Target, a conotoxin from Turriconus: MWNGKDQAAFLALVLMVAWALGTTAESCSPDRIYYSDFEAASGVWYLILSRESDERYKVSGLDLNAYRYSGKLLVDVSWIFLKRTTRGCEKVTTRCEVSGNTCVDTTGYHQVVKYYIVALDANYLVVHRTLQGNPYTLDIYSRTGVGRRLKHLPQYIRDAIEMTCGKDIATIDSFWLGKYSPGDFISYCF

Starting design, an 83-residue minibinder: SPDVELSEDVKELVAQREKFLAEVKAIDPLAKGSKNIHPDGSVDVSIRFEKNGKHFAYDGFYSADGVVTDSLREITAAEAAAQ

Predicted complex (target, then binder):
């Protein structure tokens, strides 16, 4: 059944699959060295930059609480959403257990979410998440939430993102400059 | 310094800080801000403010080439009075 029309249709399908695989090839690698100090990541972080463009799932803030319990290192992960209608905010809390360089959340129905710290210092937290083992998000937080572009981050943070998550970092910069500010959190959440 | 021309990156960062200061003043009309432009084109900024009896300190440094190091933290009343 491989006439010229069938061959052309097969080749077009192969090219479309190759194209689609190529457009997803620059995901963060779980096999690369990730920062493993989840305790240092504790506290409040504000989203300043994100590779994911779907605003329906954007988290405005993140409050991490790492603690030891029964010989395990656990992280309570609170997602903070601003509620403009009530001038307040809402926290949605989940929990992951640290295993090696990964924090694994199995609390969702039939879902496994893994958190990877791509970069961390006193000012910045870069988090990659996978869902069911697939690349899901790459988010950049700061302690302040004051707007800035990717190029305004220290070089070692940008280098860590590039080394771990690939060179298509320009798409991060175009999305979030100035969208959220710590004023919104101060006004609504405190 | 009034004679220092800021890079476009630093100008953009200063504008973002001014936006934040304006938002803070809507919360605390007595908020204090400072901005110091250095001869090399870098900028130090600060904001001190209150909400609901809590004191906050924002501090930022924008290097001449537009790299941001900043912090926002709750401070004690004693720390606020010393500043």
């Amino acid at each position: 059944m491989w006439n010229g029309k069938d061959q052309a249709a097969f080749l077009a399908l192969v090219l479309m699959v190759a194209w689609a695989l190529g457009t997803t090839a620059e995901s963060c690698s779980p096999d690369r060295i990730y920062y493993s100090d989840f305790e240092a990541a504790s506290g409040v972080w504000y989203l300043i930059l994100s590779r994911e463009s779907d605003e329906r799932y954007k988290v405005s803030g993140l409050d991490l609480n790492a603690y030891r319990y029964s010989g395990k290192l656990l992280v309570d992960v609170s997602w903070i959403f601003l509620k403009r209608t009530t001038r307040g905010c809402e926290k949605v809390t989940t929990r992951c257990e640290v295993s090696g360089n990964t924090c694994v959340d199995t609390t969702g129905y039939h879902q496994v979410v893994k958190y990877y710290i791509v970069a961390l210092d006193a000012n910045y937290l870069v988090v990659h998440r996978t869902l069911q083992g697939n690349p899901y998000t790459l988010d950049i937080y700061s302690r302040t939430g004051v707007g800035r572009r990717l190029k305004h981050l220290p070089q070692y943070i940008r280098d860590a993102i590039e080394m771990t998550c690939g060179k298509d970092i320009a798409t991060i910069d175009s999305f979030w400059l100035g969208k959220y500010s710590p004023g919104d959190f101060i006004s609504y959440c405190f | 310094s009034p004679d220092v021309e800021l890079s476009e990156d630093v100008k953009e960062l200063v504008a973002q800080r001014e936006k934040f200061l304006a938002e803070v003043k809507a919360i605390d009309p007595l908020a204090k801000g400072s901005k110091n432009i250095h001869p090399d084109g870098s900028v130090d900024v600060s904001i001190r403010f209150e909400k609901n009896g809590k004191h906050f300190a924002y501090d930022g440094f924008y290097s001449a080439d537009g790299v941001v190091t900043d912090s926002l933290r709750e401070i004690t009343a004693a720390e606020a009075a010393a500043q």

The site lies toward the target's C-terminus, so every residue numbered above 120 here is the target's and all lower numbers are the binder's. One part is basic, with Arg148, Arg149, Lys151 and Arg158 around His152. Another offers nonpolar surface at Val146, Pro182, Ile186 and Phe190.

The binder's first helix spans both parts. Asp9 and Glu12 form salt bridges with Lys151 and Arg149, while Phe20 and Ile27 lie against Ile186 and its neighbors. From the binder's strands, Lys51 reaches Phe190, Asp70 pairs with Arg148, and Leu72 rests on Thr144. All structures and binding effects described here come from computation rather than experiment. Each trial is compared with the template, the best design so far, which is initially the starting design.

Trial 1 combines Ile37→Thr with Asp65→Gln and is predicted to bind much worse. Neither Ile37, in the first strand, nor Asp65, in a loop, has a steady target contact in the template. The variant cannot be placed reliably on the target, and the contacts do not explain the loss.

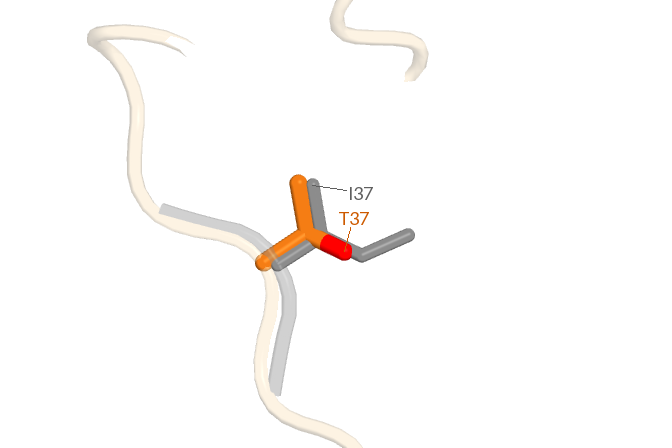
Ile37→Thr, overlaid on the template's pose with no target residue close enough to draw; close-ups show old side chains in gray, new ones in orange and target residues in blue. The close-ups each come from a single predicted structure, whose polar contacts are dashed; the discussion ignores those that don't recur across predictions.

In trial 2, Ile37→Thr and Phe61→His are expected to reduce affinity. Both strand positions lack steady target contacts, and the binding mode again becomes uncertain. Each substitution makes a hydrophobic residue more polar, which could weaken the binder's own fold.

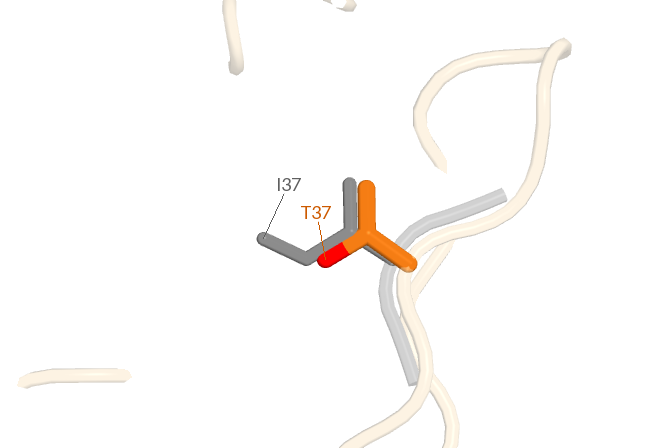
Ile37→Thr, with no target residue near enough to show.

Trial 3 introduces Phe20→Ser and Asp70→Ser, and predicted affinity is far lower. In the template, the Phe20 ring contacts Val146, Pro182, Gly183 and Ile186, while Asp70 bonds to Thr144 and Arg148. No dependable complex emerges. Serine offers neither the ring's bulk nor the carboxylate's charge, so either loss could be responsible.

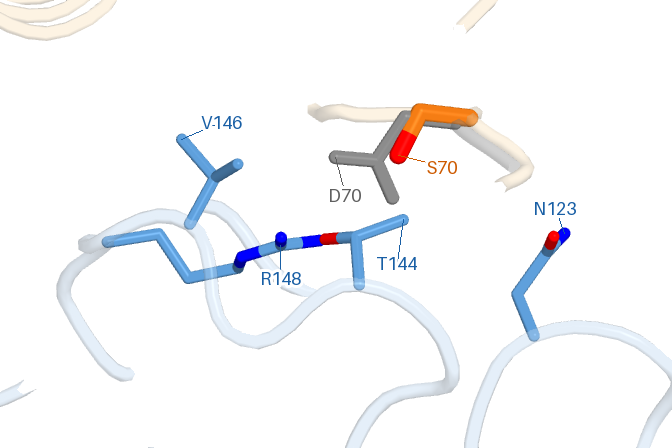
Asp70→Ser, overlaid on the template's pose, with target Asn123, Thr144, Val146 and Arg148.

Glu5→Pro with Thr69→Asp, trial 4, is computed to be unfavorable. Glu5 sits in a loop with no steady target contact, and Thr69 only grazes Asn123, so the old contacts say little, and the new arrangement is uncertain. Proline restricts the backbone and aspartate is a poor strand former, either of which might matter.

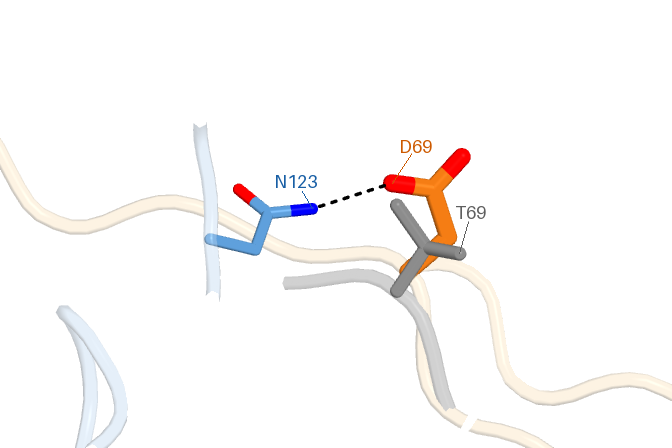
Thr69→Asp beside target Asn123.

Trial 5, Arg17→Trp with Lys19→Gln, is predicted to bind much better. Neither helix position holds a steady target contact before or after. Elsewhere, Gln16 and Tyr58 gain hydrogen bonds to Arg148 and Ile27 reaches Gly183, while packing is lost between Lys51 and Ile186, Tyr58 and Val146, and Val67 and Pro154.

The effect appears indirect. Removing two positive charges may ease the approach to a basic site, or the new side chains may adjust how the helix sits. The credit cannot be divided, and both substitutions enter the template.

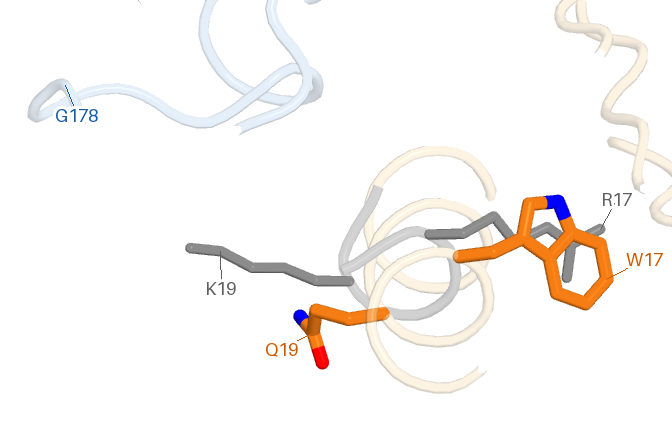
Arg17→Trp and Lys19→Gln, shown with target Gly178.

Trial 6 makes Leu13→Ser and Leu72→Thr, which are expected to reduce affinity sharply. In the new template, Leu13 on the helix lies against Arg148 and His152, and Leu72 on the fourth strand against Thr144 and Phe190. The variant has no trustworthy placement, plausibly because smaller, polar side chains leave those surfaces poorly covered.

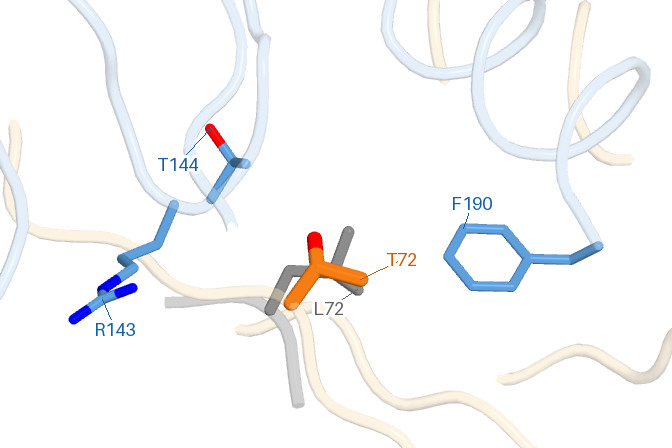
Leu72→Thr with target Arg143, Thr144 and Phe190.

With Gln16→Glu and Val67→Leu in trial 7, predicted affinity is much lower. Where Gln16 hydrogen-bonded to Arg148, glutamate forms a salt bridge and also bonds to His152 and the Arg149 backbone. Loop residue Val67 only brushed His152, Leu153 and Pro154, whereas leucine settles against Tyr124 and Arg148.

These look like gains, but Gly66 loses its backbone hydrogen bond to His152, Lys51 loses its bond to the Ile186 backbone, and Phe56 leaves Phe190. Added local contacts may come at the expense of the wider fit.

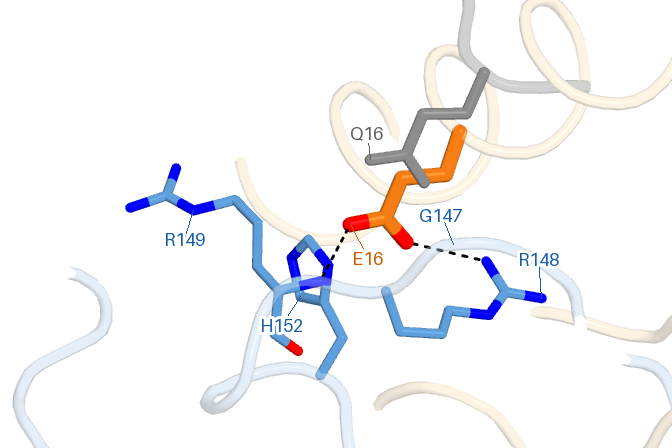
Gln16→Glu among target Gly147, Arg148, Arg149 and His152.

Trial 8 pairs Val67→Asn with Glu74→Ile and is predicted to bind worse. Asparagine, like valine, makes only glancing contacts, while Ile74 adds packing against Phe190 that glutamate lacked. However, Gly66 and Val68 both lose backbone hydrogen bonds to His152, suggesting that this stretch of the binder fits less well.

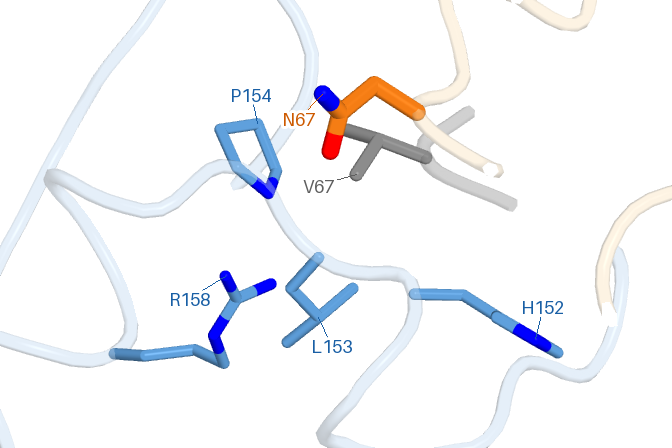
Val67→Asn near target His152, Leu153, Pro154 and Arg158.

Val67→Asp and Ser71→Thr, in trial 9, are computed to be strongly unfavorable. Asp67 gains a salt bridge with Arg158, and strand position 71 still just skims Asn123 and Thr144. The bonds from Gly66 to His152 and from Lys51 to the Ile186 backbone disappear again. The Gly66 bond has now been lost with leucine, asparagine and aspartate at 67, so valine may help shape the loop.

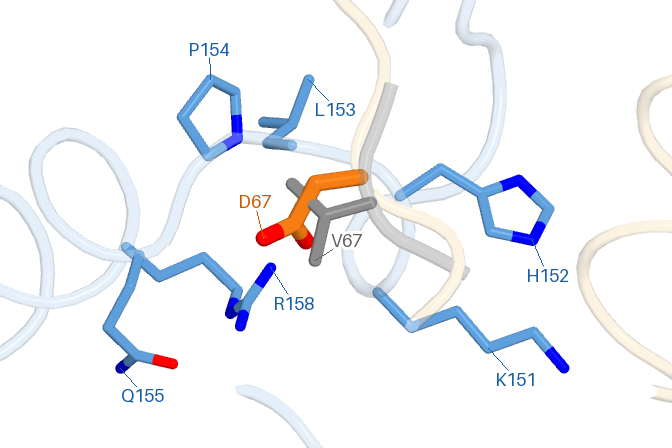
Val67→Asp beside the target stretch from Lys151 to Gln155 and Arg158.

Trial 10 brings Glu12→Lys and Phe49→Tyr, and the design is predicted to bind far worse, with no well-defined complex. Lysine puts a positive charge where Glu12 paired with Arg149. Tyrosine adds a hydroxyl to a ring in the second strand that lay against nonpolar Ile186. Either mismatch could contribute.

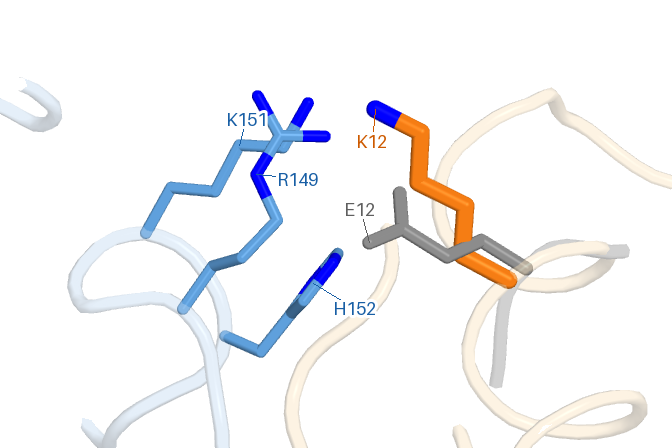
Glu12→Lys, overlaid on the template's pose, with target Arg149, Lys151 and His152.

In trial 11, Glu12→Ser with Ser71→Arg is expected to reduce affinity greatly. The variant's position is unresolved, but serine cannot keep the Arg149 salt bridge. Arginine also adds bulk and positive charge where Ser71 had only marginal contact with Asn123 and Thr144.

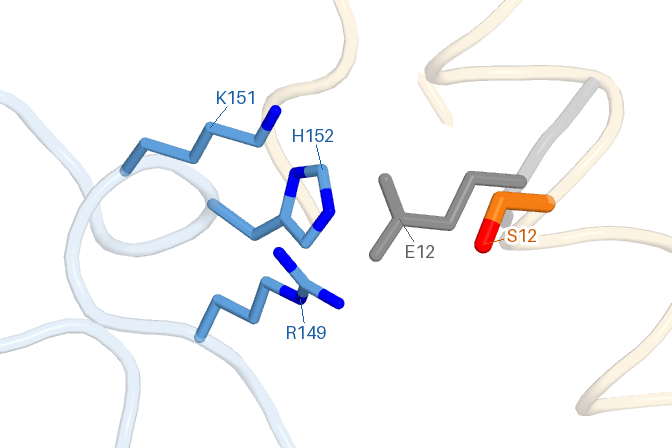
Glu12→Ser facing target Arg149, Lys151 and His152.

Predicted affinity is far lower for trial 12, Glu12→Gly with Val67→Asn, and the binding mode is unclear. Glycine removes the partner of Arg149 and tends to loosen helices, while asparagine replaces the lightly contacting valine. Three different replacements of Glu12 have now accompanied large losses, which suggests its charge matters, although none was tested alone.

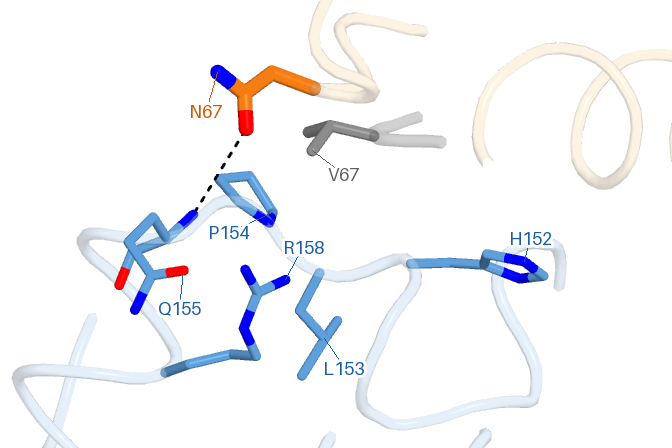
Val67→Asn with target His152, Leu153, Pro154, Gln155 and Arg158.

Trial 13, Ile27→Pro with Lys51→Tyr, is computed to be highly unfavorable. Ile27 covers Gly183, Ile186 and Ser187 in the template, and Lys51, in the second strand, hydrogen-bonds to the backbone of Ile186, Ser187 and Phe190. No reliable complex is found. Proline may distort the helix, and a rigid ring probably cannot reproduce the bonds of lysine's flexible tip.

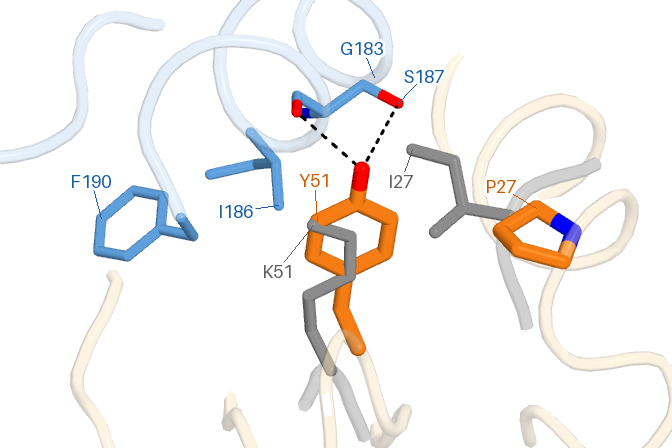
Ile27→Pro and Lys51→Tyr with target Gly183, Ile186, Ser187 and Phe190.

Tyr62→Phe and Leu72→Lys make up trial 14, which is predicted to bind much worse and has no settled placement. The first removes a hydroxyl from a strand residue in faint contact with Arg148. The second puts a charge where leucine met Thr144 and Phe190, close to Arg143. Together with trial 6, this suggests that position 72 prefers a nonpolar side chain.

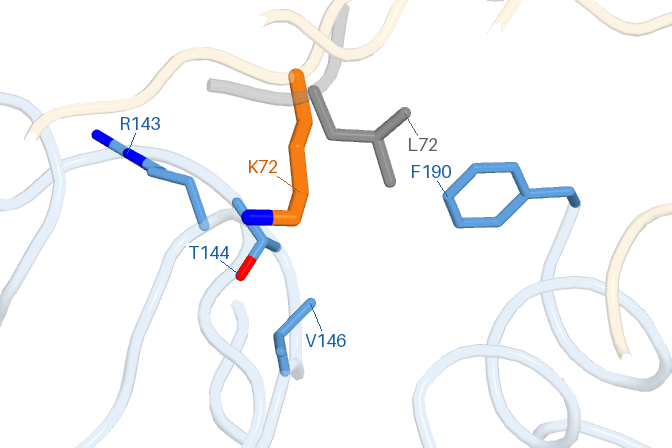
Leu72→Lys, overlaid on the template's pose, with target Arg143, Thr144, Val146 and Phe190.

Trial 15 introduces Gln16→Tyr and Lys51→Trp, and predicted affinity is lower. Tyr16 lies against Gly147, Arg148 and Leu177 but gives up the hydrogen bond to Arg148. Trp51 covers Ile186, Ser187 and Phe190, yet keeps only the Ile186 bond among lysine's backbone hydrogen bonds. Glu23 and Ile27 also lose contact with Gly183. The added aromatic surface apparently does not repay these losses.

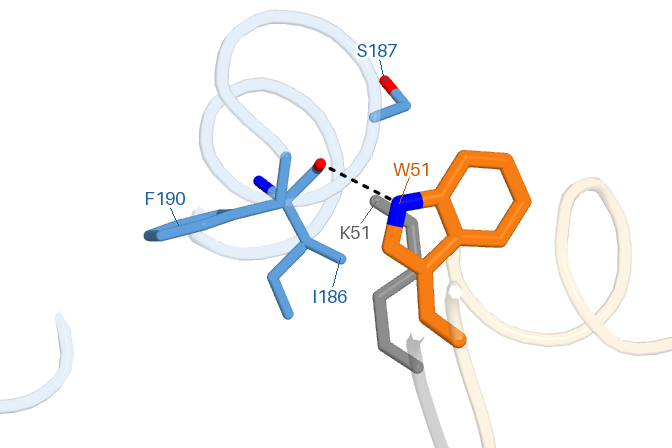
Lys51→Trp against target Ile186, Ser187 and Phe190.

In trial 16, Lys51→Arg with Asp70→Leu is expected to reduce affinity substantially, and the complex is poorly defined. Arginine keeps the charge at 51, though its broader tip may fit the target backbone differently. Leucine cannot form Asp70's salt bridge with Arg148, just as serine could not in trial 3, making that pairing a likely contributor.

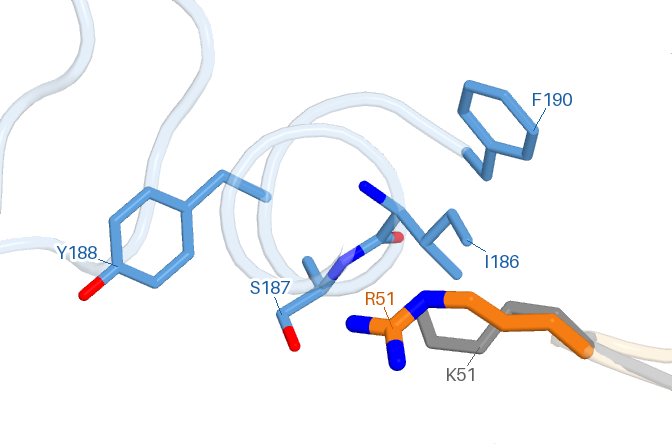
Lys51→Arg, overlaid on the template's pose, with target Ile186, Ser187, Tyr188 and Phe190.

Trial 17 combines Ser42→Thr with Asp65→Gln and is predicted to bind better, so both are carried forward. Strand position 42 has no steady target contact either way, though threonine generally suits strands. Gln65 gains a hydrogen bond to Arg158 through its backbone, where Asp65 had no steady contact. Asp9 and Glu12 gain contacts with His152, and Phe20 trades Ile186 for Thr144, while Lys51 loses its bonds to the Ser187 and Phe190 backbone.

A better loop conformation may explain the gain, but neither substitution is isolated. Asp65→Gln also appeared in trial 1, on the earlier template, which casts suspicion on Ile37→Thr, shared by trials 1 and 2.

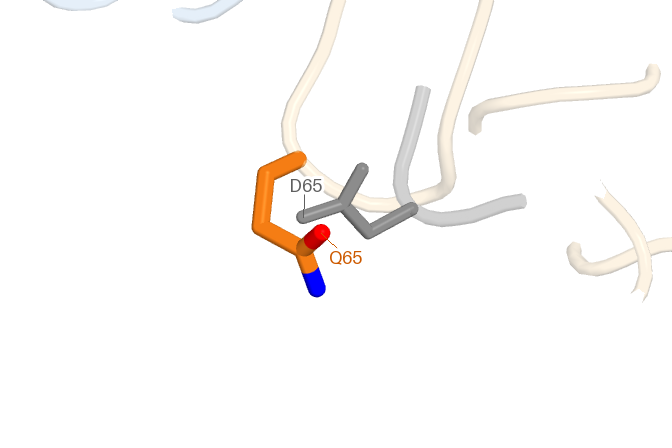
Asp65→Gln, with no target residue close enough to draw.

The best design overall carries Arg17→Trp, Lys19→Gln, Ser42→Thr and Asp65→Gln. It has a confidently modelled interface and is predicted to bind much better than the starting design.

Final sequence: SPDVELSEDVKELVAQWEQFLAEVKAIDPLAKGSKNIHPDGTVDVSIRFEKNGKHFAYDGFYSAQGVVTDSLREITAAEAAAQ

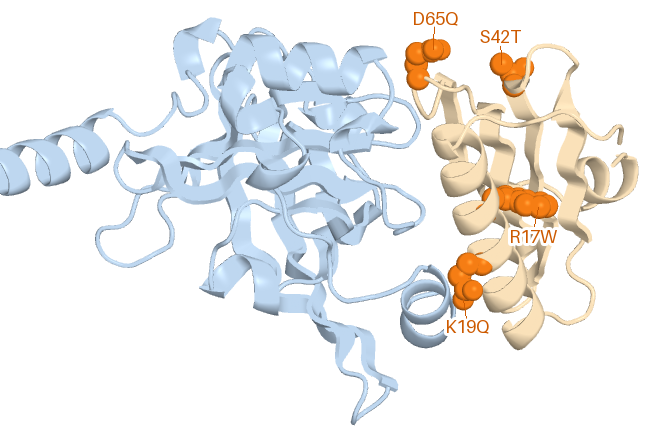
The whole final complex, with the target in pale blue, the binder in pale orange and side chains that differ from the start as orange spheres.

Against this target, the predictions favor acidic side chains at binder positions 9, 12 and 70, paired with Lys151, Arg149 and Arg148. Gln16, Tyr58 and Tyr62 add hydrogen bonds to Arg148, and Glu23 bonds to Ser181 and Gly183. Nonpolar residues carry the packing: Leu13 against His152, Phe20 against Val146 and Pro182, Ile27 and Phe49 against Ile186, and Phe56 and Leu72 against Phe190. Lysine is preferred at 51 and valine at 67, where the binder meets the target's backbone at Ile186 and His152.

Since substitutions always came in pairs, these individual preferences remain inferences. The predictions disfavor removing the acids at 12 and 70, making the nonpolar contacts or Ile37 polar, putting proline in the helix, and gaining salt bridges or bulk at the cost of backbone hydrogen bonds. They favor keeping the main contact residues and adjusting the positions around them, including less positive charge on the helix that spans the basic patch.